Engineer: The target is a metalloregulator ArsR/SmtB family transcription factor from Ectobacillus ponti, possibly just one domain of it.

Target sequence: MMEEYYAAEIQYVEGADILKALGHPIRLHLVNLLLKEGKANVKTLHTKLDLPQSTVSLHLAKLRYHNLVKGTRSGLEMYYEIADERISKIIKSIG

Starting antibody Fv: VH: QVQLQESGPGLVKPSQTLSLTCTVSGGSLTDDGSYWSWIRQPPGKGLEWIGVIDYEGTIIYSPSLKSRVSISWDTSKNQFSLKLSSVTPADTAVYYCARGLHTGGAYYFDYWGQGTMVTVSS VL: QSALTQPPSVSGTPGQSVTISCAGANNDVGAVKYVSWYQQLPGTAPKLMIYKVKTRASGIPDRFSGSKSGNTASLTISGLQAEDEADYYCASAEKILRIVFGTGTKLTVL

Computed backbone of the complex, before any changes:
Amino acid sequence: MMEEYYAAEIQYVEGADILKALGHPIRLHLVNLLLKEGKANVKTLHTKLDLPQSTVSLHLAKLRYHNLVKGTRSGLEMYYEIADERISKIIKSIG
Amino acid sequence: QVQLQESGPGLVKPSQTLSLTCTVSGGSLTDDGSYWSWIRQPPGKGLEWIGVIDYEGTIIYSPSLKSRVSISWDTSKNQFSLKLSSVTPADTAVYYCARGLHTGGAYYFDYWGQGTMVTVSS
Amino acid sequence: QSALTQPPSVSGTPGQSVTISCAGANNDVGAVKYVSWYQQLPGTAPKLMIYKVKTRASGIPDRFSGSKSGNTASLTISGLQAEDEADYYCASAEKILRIVFGTGTKLTVL
Repeated sequence: MMEEYYAAEIQYVEGADILKALGHPIRLHLVNLLLKEGKANVKTLHTKLDLPQSTVSLHLAKLRYHNLVKGTRSGLEMYYEIADERISKIIKSIG
Repeated sequence: QVQLQESGPGLVKPSQTLSLTCTVSGGSLTDDGSYWSWIRQPPGKGLEWIGVIDYEGTIIYSPSLKSRVSISWDTSKNQFSLKLSSVTPADTAVYYCARGLHTGGAYYFDYWGQGTMVTVSS
Repeated sequence: QSALTQPPSVSGTPGQSVTISCAGANNDVGAVKYVSWYQQLPGTAPKLMIYKVKTRASGIPDRFSGSKSGNTASLTISGLQAEDEADYYCASAEKILRIVFGTGTKLTVL
């Protein structure tokens, strides 16, 4: 009972954190673009979204903090991709 | 309930930097879904949106002004500020700060400051 | 320039209905999807009248109504009163967090 109660409560905390991290229009747009592209660097993301690079970096950092995206260095570039498989289901549900 | 008040110099010389502060009361700059804008109106002309800082610190500028404009905030003082560099007489206007909200995909400004006139003249 | 186009002026007599248009560019589908309307009395700050095309702000009488058709939003003022004489602006988002105001319309009550 105690372990099951803790597991259920942690699931609500995790779910709330995921939804809060997605709760910004720019972050939803970024996530949708990353789902489409597979991997992308900030140059590609800010160009396709027509947003300042600093704005894209701000919102990528928020997604990365919640483990929704991950960064991988390839040469001099940092590439981002979706790191949580639940994201595609969430986006389809609201789209 | 929410009140906004613009403050700053009313006269600025050409080539200098115009600097304004908006002090907010009755609400917080970080209230979810809120965004905080600067808007100007030259005498006898229409409203021109300058830029925004939102509740998470996201900053977007008008494309026509982005090379000269800077918006910042101090959340501990509940204030946000506008700087417009290299001003000319064409920057003479009433400057407003305004609170915006978004609901269901719509953006709208529900609270406005009274406005402050800034004249750019030698 | 990414302004929404409004007529420079409209006029009416007390008791009439008048309509102010707000048109997006021809190929800007959705330019008026979520329009808001502001009244600016002489010497004052703008005041929110309508948002989300047709939702009245708190305290706004129902003789102010909003609508859209195609790429044009409209503000209709029925039962026109002398105090309705003002400048009227529409506004909409052209991108996330990027707002554009209409060109403005002066309403004269004859």

All structures and binding effects here are computed rather than measured, and may be mistaken.

Numbering sequentially along each chain, the first mutant is VH Asp54Gly + VL Leu97Val. Asp54, in CDR-H2, hydrogen-bonds to target His24, while Leu97, in CDR-L3, grazes target His24 and Ile26. Is the change neutral for binding?

Analyst: No, it's predicted to be detrimental, and the mutant has no reliable placement on the target. Glycine cannot supply that side-chain hydrogen bond, though the valine may contribute too.

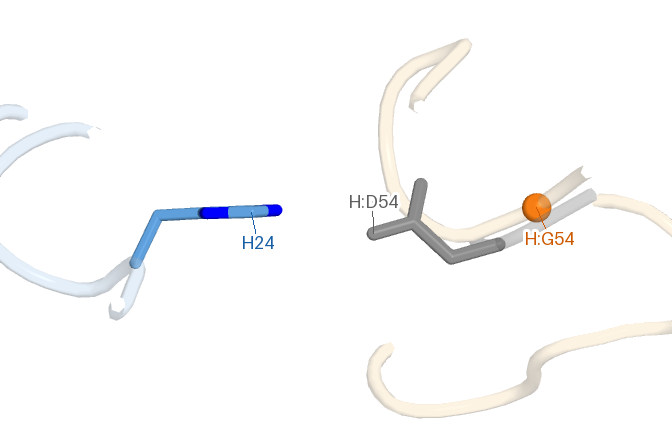
VH Asp54Gly beside target His24, with the old side chain gray, the new one orange and target residues blue. Only one of the repeated predictions is pictured each time, with dashes for its possible hydrogen bonds; the text counts only contacts that most of the models share.

Engineer: Can you tell me whether VH Asp54Glu + VL Lys95Asn improves or worsens binding? Asp54 bonds to target His24, and Lys95 in CDR-L3 brushes target Asp50.

Analyst: Neither; it looks neutral in the prediction. Glu54 keeps the hydrogen bond and rests against target His24, so a longer acid seems acceptable. Asn95 only skims target Leu49 and Asp50. The starting design remains the running best.

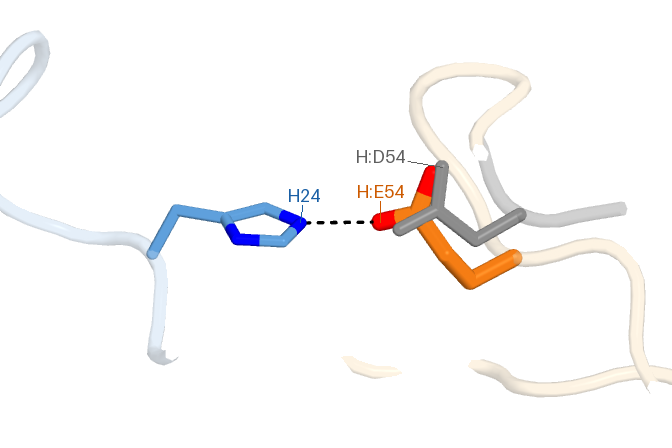
VH Asp54Glu beside target His24.

Engineer: In CDR-H2, VH Thr58 hydrogen-bonds to target His59, and the VH Ile59 backbone to target Thr55. How does VH Thr58Glu + Ile59Leu stack up against the running best?

Analyst: Far behind it in predicted binding, with no dependable pose. Leucine can offer the same backbone bond, so I suspect the glutamate, which puts a long, charged side chain where a small hydroxyl-bearing one sat.

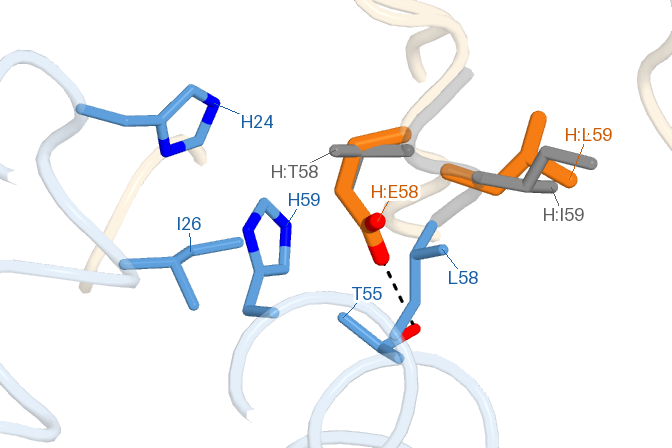
VH Thr58Glu + Ile59Leu near target His24, Thr55 and His59.

Engineer: Is VH Thr58Arg + Tyr107Lys a neutral change? Thr58 bonds to target His59, and Tyr107 in CDR-H3 lightly touches target Pro25.

Analyst: No, it's predicted to be strongly detrimental, leaving the binding arrangement uncertain. Position 58 has now fared badly with either charge, suggesting that length matters, though each mutant carries a second swap.

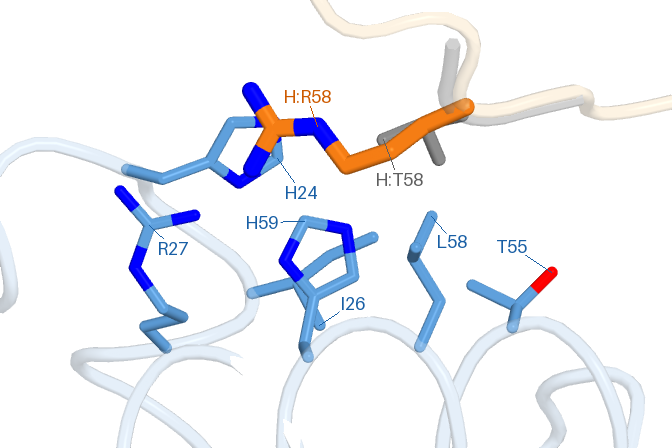
VH Thr58Arg laid onto the earlier design's pose, near target His24, Arg27 and His59.

Engineer: VH Glu56, also in CDR-H2, forms salt bridges with target Arg27 and Lys62 and lies against that lysine. Asp54 bonds to target His24. Does VH Asp54His + Glu56Leu improve or worsen binding?

Analyst: It's expected to worsen it greatly, and no convincing pose emerges. Both acids are gone, which probably leaves this basic patch of the target without a complementary charge.

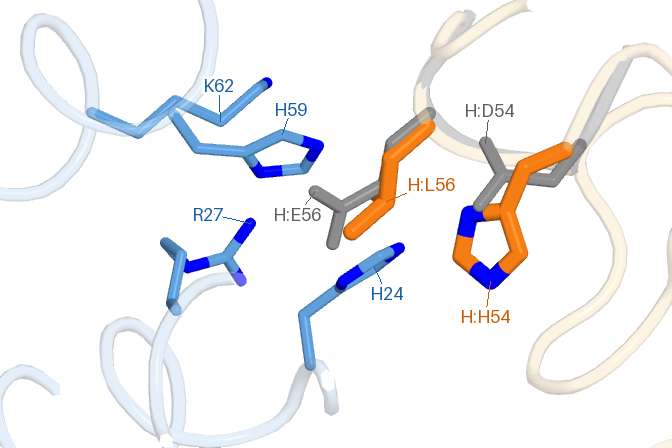
VH Asp54His + Glu56Leu laid onto the earlier design's pose, near target His24, Arg27 and Lys62.

Engineer: How does VH Tyr55Ser + VL Arg98Phe compare with the running best? Tyr55 in CDR-H2 bonds to the target Gly23 backbone and leans on target His24. Arg98 in CDR-L3 forms a salt bridge with target Asp50.

Analyst: Roughly level in predicted binding. Neither new residue keeps a stable contact, while VH Thr58 settles against target His59. The lost interactions seem dispensable in this design, which stays unchanged.

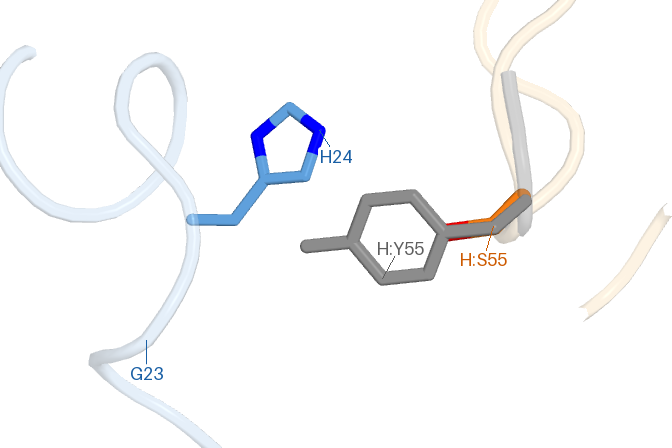
VH Tyr55Ser beside target Gly23 and His24.

Engineer: Is VH Tyr55Asp + Ile59Leu neutral? Tyr55 contacts target Gly23 and His24, and Ile59 has its backbone bond to target Thr55.

Analyst: Yes, it's predicted to be neutral, so it isn't kept. Asp55 makes no lasting contact, but Leu59 retains the backbone bond. VH Thr58 picks up target His24, and framework VH Lys66 pairs with target Asp50, perhaps compensating. Since Leu59 is tolerated here, Thr58Glu looks the likelier culprit earlier.

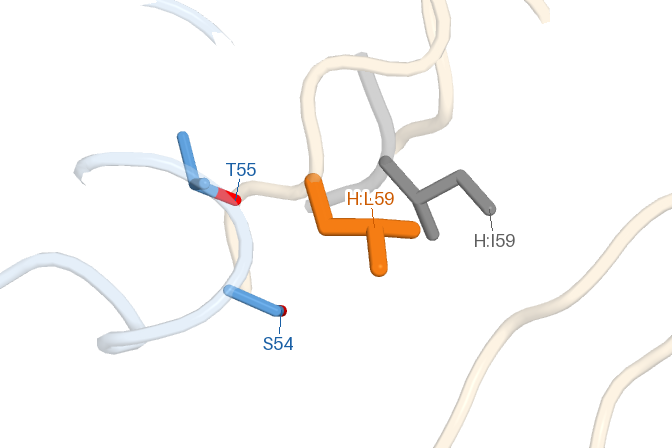
VH Ile59Leu beside target Ser54 and Thr55.

Engineer: Can you tell me whether VH Glu56Trp + VL Ile96Glu helps or hurts? Glu56 pairs with target Arg27 and Lys62, and Ile96 in CDR-L3 sits against target Pro25 and Ile26.

Analyst: It hurts predicted binding badly, and the complex has no trustworthy pose. Tryptophan cannot form the salt bridges, and glutamate brings charge to a nonpolar surface. Either could be responsible.

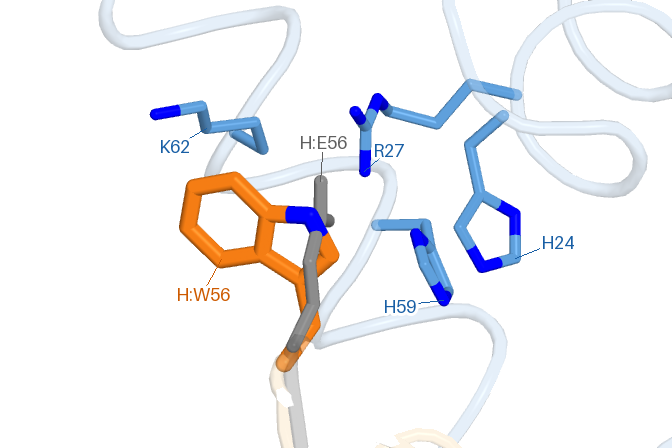
VH Glu56Trp near target His24, Arg27, His59 and Lys62.

Engineer: VH Glu56Leu + VL Ile96Pro changes the same residues, the acid facing target Arg27 and Lys62 and the isoleucine on target Pro25 and Ile26. How does it stack up against the running best?

Analyst: Far behind in the prediction, again without a settled pose. Leucine removes the charge, and proline may distort CDR-L3 while offering less nonpolar reach.

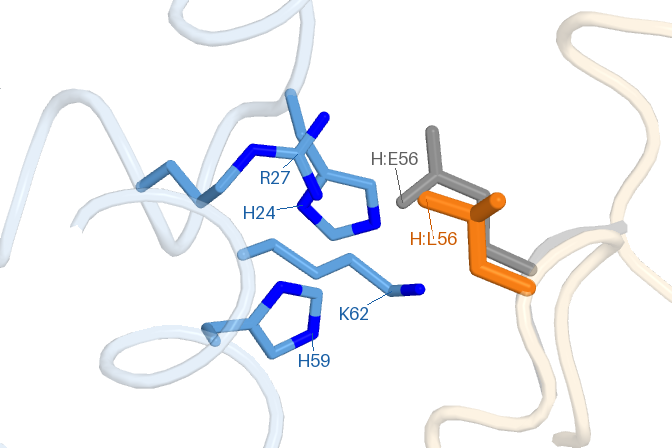
VH Glu56Leu near target His24, Arg27, His59 and Lys62.

Engineer: Is VH Tyr55Asn + Thr58Ile neutral for binding? Tyr55 touches target Gly23 and His24, and Thr58 bonds to target His59.

Analyst: No, the computed effect is severely detrimental, with no reliable placement. Position 55 has tolerated serine and aspartate, so suspicion falls on Ile58. It branches like threonine but is larger and lacks the hydroxyl.

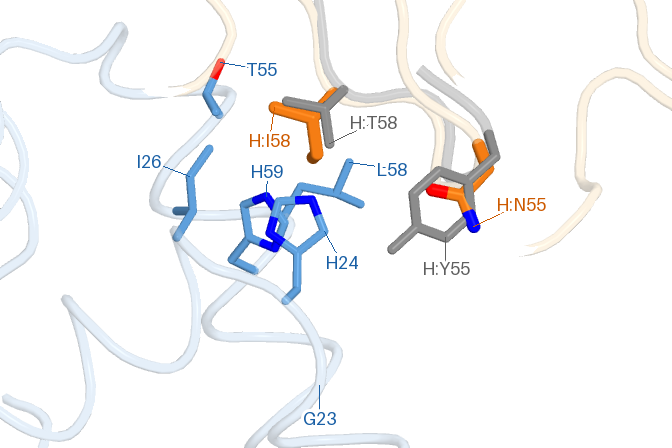
VH Tyr55Asn + Thr58Ile near target Gly23, His24 and His59.

Engineer: Does VH Asp54Val + Glu56Thr improve or worsen binding? The old residues engage target His24 and target Arg27 and Lys62, respectively.

Analyst: It's predicted to worsen it sharply, and the pose is unresolved. Valine has no side-chain hydrogen-bonding group, and threonine, though polar, is short and uncharged. That fits a need for acids here without separating the swaps.

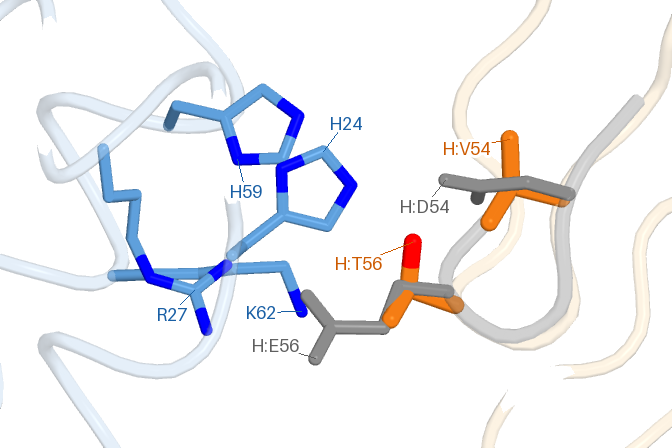
VH Asp54Val + Glu56Thr laid onto the earlier design's pose, near target His24, Arg27 and Lys62.

Engineer: How does VH Ile60Val + VL Ile96Leu stack up? Ile60 in CDR-H2 grazes target Leu51, Pro52 and Thr55, and Ile96 sits against target Pro25 and Ile26.

Analyst: Ahead in predicted binding, so it becomes the running best. Val60 nestles against target Leu51, and Leu96 meets target Ile26, His29, Leu49 and Leu51. VH Thr58 now bonds to and rests against both target His24 and His59, while VH Tyr55 loosens its hold. The reshaped side chains probably fit this largely nonpolar patch better, though neither can take sole credit.

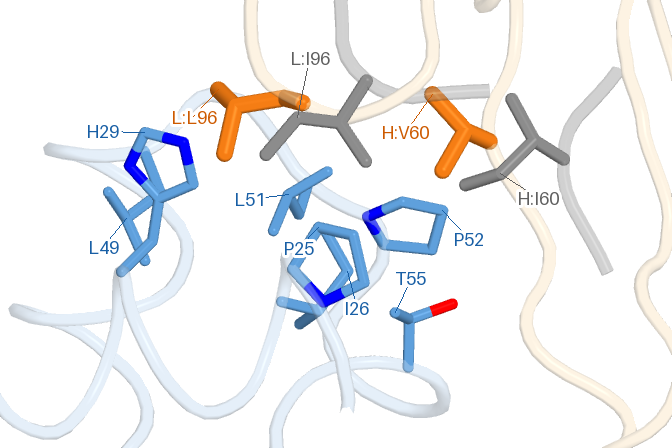
VH Ile60Val + VL Ile96Leu near target Ile26, His29, Leu49 and Leu51.

Engineer: On this new background, is VH Tyr55Asn + Thr58Ile neutral? Tyr55 now only brushes target Gly23 and His24, while Thr58 engages target His24 and His59.

Analyst: No, it's again predicted to be strongly detrimental, with no credible pose. Tyr55 has little contact to lose, which points further toward the missing Thr58 hydroxyl.

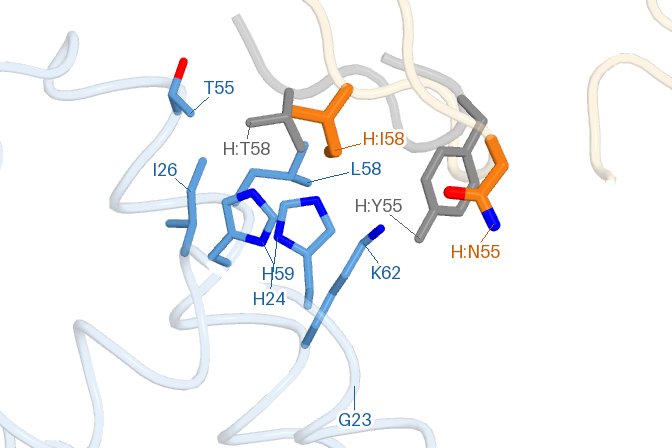
VH Tyr55Asn + Thr58Ile near target Gly23, His24, His59 and Lys62.

Engineer: VL Leu97 now lies against target Pro25 and Ile26, and VL Arg98 holds target Asp50 by a salt bridge and a bond to its backbone. Can you tell me whether VL Leu97Ile + Arg98Pro improves or worsens binding?

Analyst: It worsens predicted binding greatly, and no pose stands out. Proline cannot replace arginine's interactions, and both swaps constrain the backbone, so CDR-L3 may lose its shape.

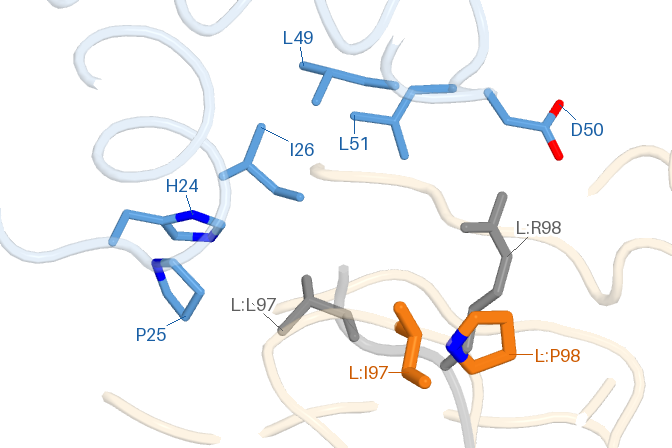
VL Leu97Ile + Arg98Pro laid onto the earlier design's pose, near target Pro25, Ile26 and Asp50.

Engineer: How does VH Asp54Leu + Thr58Phe compare with the running best? Both old residues bond to target His24, and Thr58 also to target His59.

Analyst: Far behind, by prediction, with no dependable placement. Larger nonpolar side chains probably crowd the histidines while offering them no hydrogen bonds.

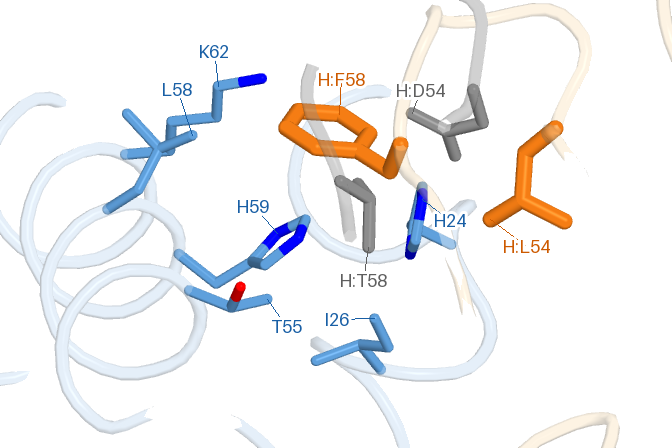
VH Asp54Leu + Thr58Phe near target His24, Thr55 and His59.

Engineer: Is VH Tyr35Asp + VL Arg98Leu neutral? Tyr35 in CDR-H1 skims target His24 and Pro25, and Arg98 holds target Asp50.

Analyst: No, it's expected to be very detrimental. Neither new residue keeps a stable contact, and VL Leu97 slips off target Ile26. Losing Arg98 was tolerated earlier, so either it matters more on this background or Tyr35 does more than its light contacts suggest, perhaps supporting neighbouring loops.

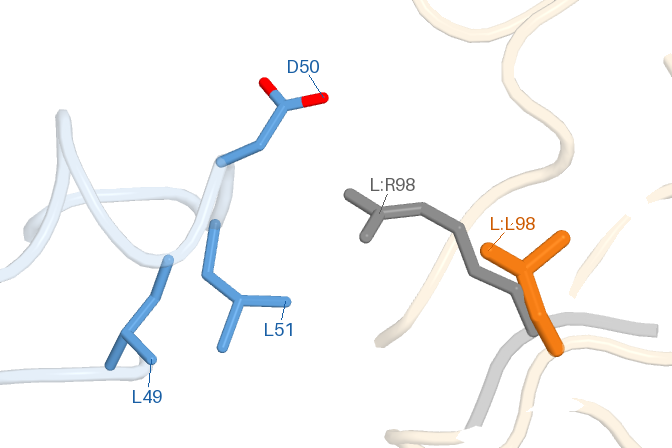
VL Arg98Leu near target Leu49, Asp50 and Leu51.

Engineer: Does VH Thr58Ile + Ile59Thr help or hurt? Thr58 engages target His24 and His59, and the Ile59 backbone bonds to target Thr55.

Analyst: It hurts predicted binding severely, leaving the pose uncertain. Isoleucine at 58 fares badly with a different partner swap, and a hydroxyl next door apparently cannot stand in.

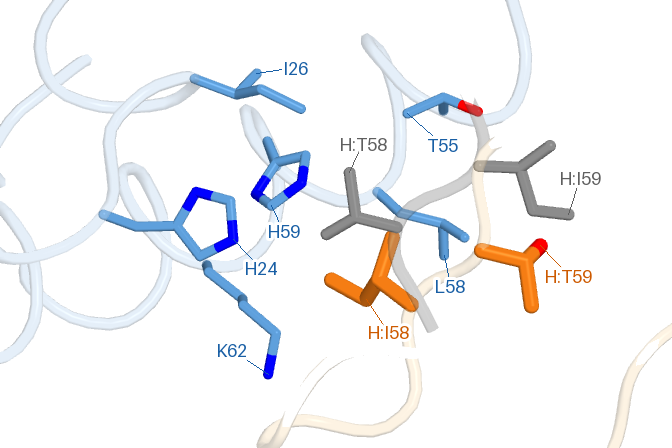
VH Thr58Ile + Ile59Thr near target His24, Thr55 and His59.

Engineer: How does VH His102Met + VL Ala57Ser stack up against the running best? Neither His102 in CDR-H3 nor Ala57 in CDR-L2 has a stable target contact.

Analyst: Ahead in predicted binding, so both swaps are kept. Met102 just reaches target Pro25, and Ser57 makes no lasting contact. Methionine suits a nonpolar ring, but so light a touch doesn't explain the gain.

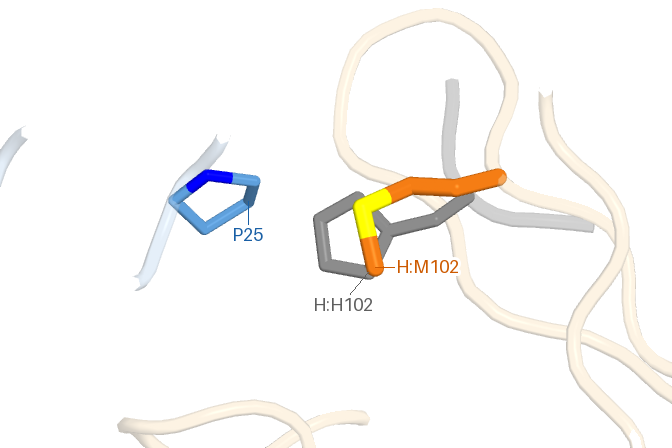
VH His102Met beside target Pro25.

Engineer: Which design is best overall?

Analyst: That last one, carrying VH Ile60Val + His102Met and VL Ala57Ser + Ile96Leu. It's predicted to bind far better than the start, with moderate confidence in the interface.

Final sequence: VH: QVQLQESGPGLVKPSQTLSLTCTVSGGSLTDDGSYWSWIRQPPGKGLEWIGVIDYEGTIVYSPSLKSRVSISWDTSKNQFSLKLSSVTPADTAVYYCARGLMTGGAYYFDYWGQGTMVTVSS VL: QSALTQPPSVSGTPGQSVTISCAGANNDVGAVKYVSWYQQLPGTAPKLMIYKVKTRSSGIPDRFSGSKSGNTASLTISGLQAEDEADYYCASAEKLLRIVFGTGTKLTVL

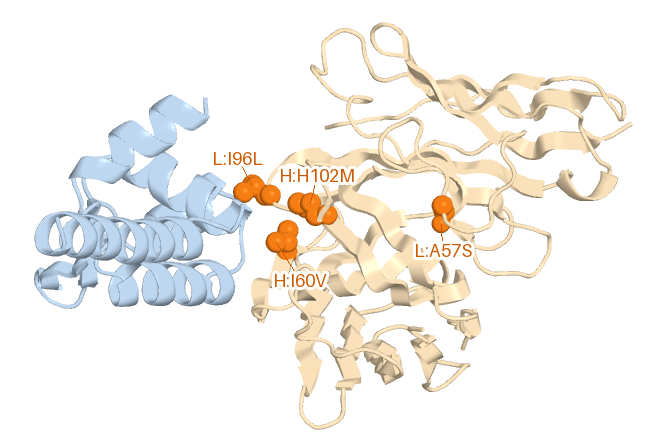
The whole final complex, with the target pale blue, the binder pale orange and side chains that differ from the start as orange spheres.

Engineer: What does this target want from a binder?

Analyst: The predictions favor a polar CDR-H2 face beside a nonpolar CDR-L3 patch. In VH, they favor aspartate or glutamate at 54 for target His24, glutamate at 56 for target Arg27 and Lys62, and a small, hydroxyl-bearing threonine at 58 for target His24 and His59. VH 59 uses its backbone to reach target Thr55 and accepts isoleucine or leucine, while VH 55 tolerates serine or aspartate.

For nonpolar contact, they favor leucines at VL 96 and 97, covering target Pro25, Ile26, His29, Leu49 and Leu51, with VH Val60 on target Leu51 and VH Tyr61 on target Pro52. VL Arg98 and VH Lys66 supply positive charge for target Asp50.

They disfavor removing the acids at VH 54 and 56, enlarging VH 58, putting an acid at VL 96 or proline in CDR-L3, and replacing VH Tyr35 and VL Arg98 together. Every swap came paired with another, so these single-position preferences remain inferences.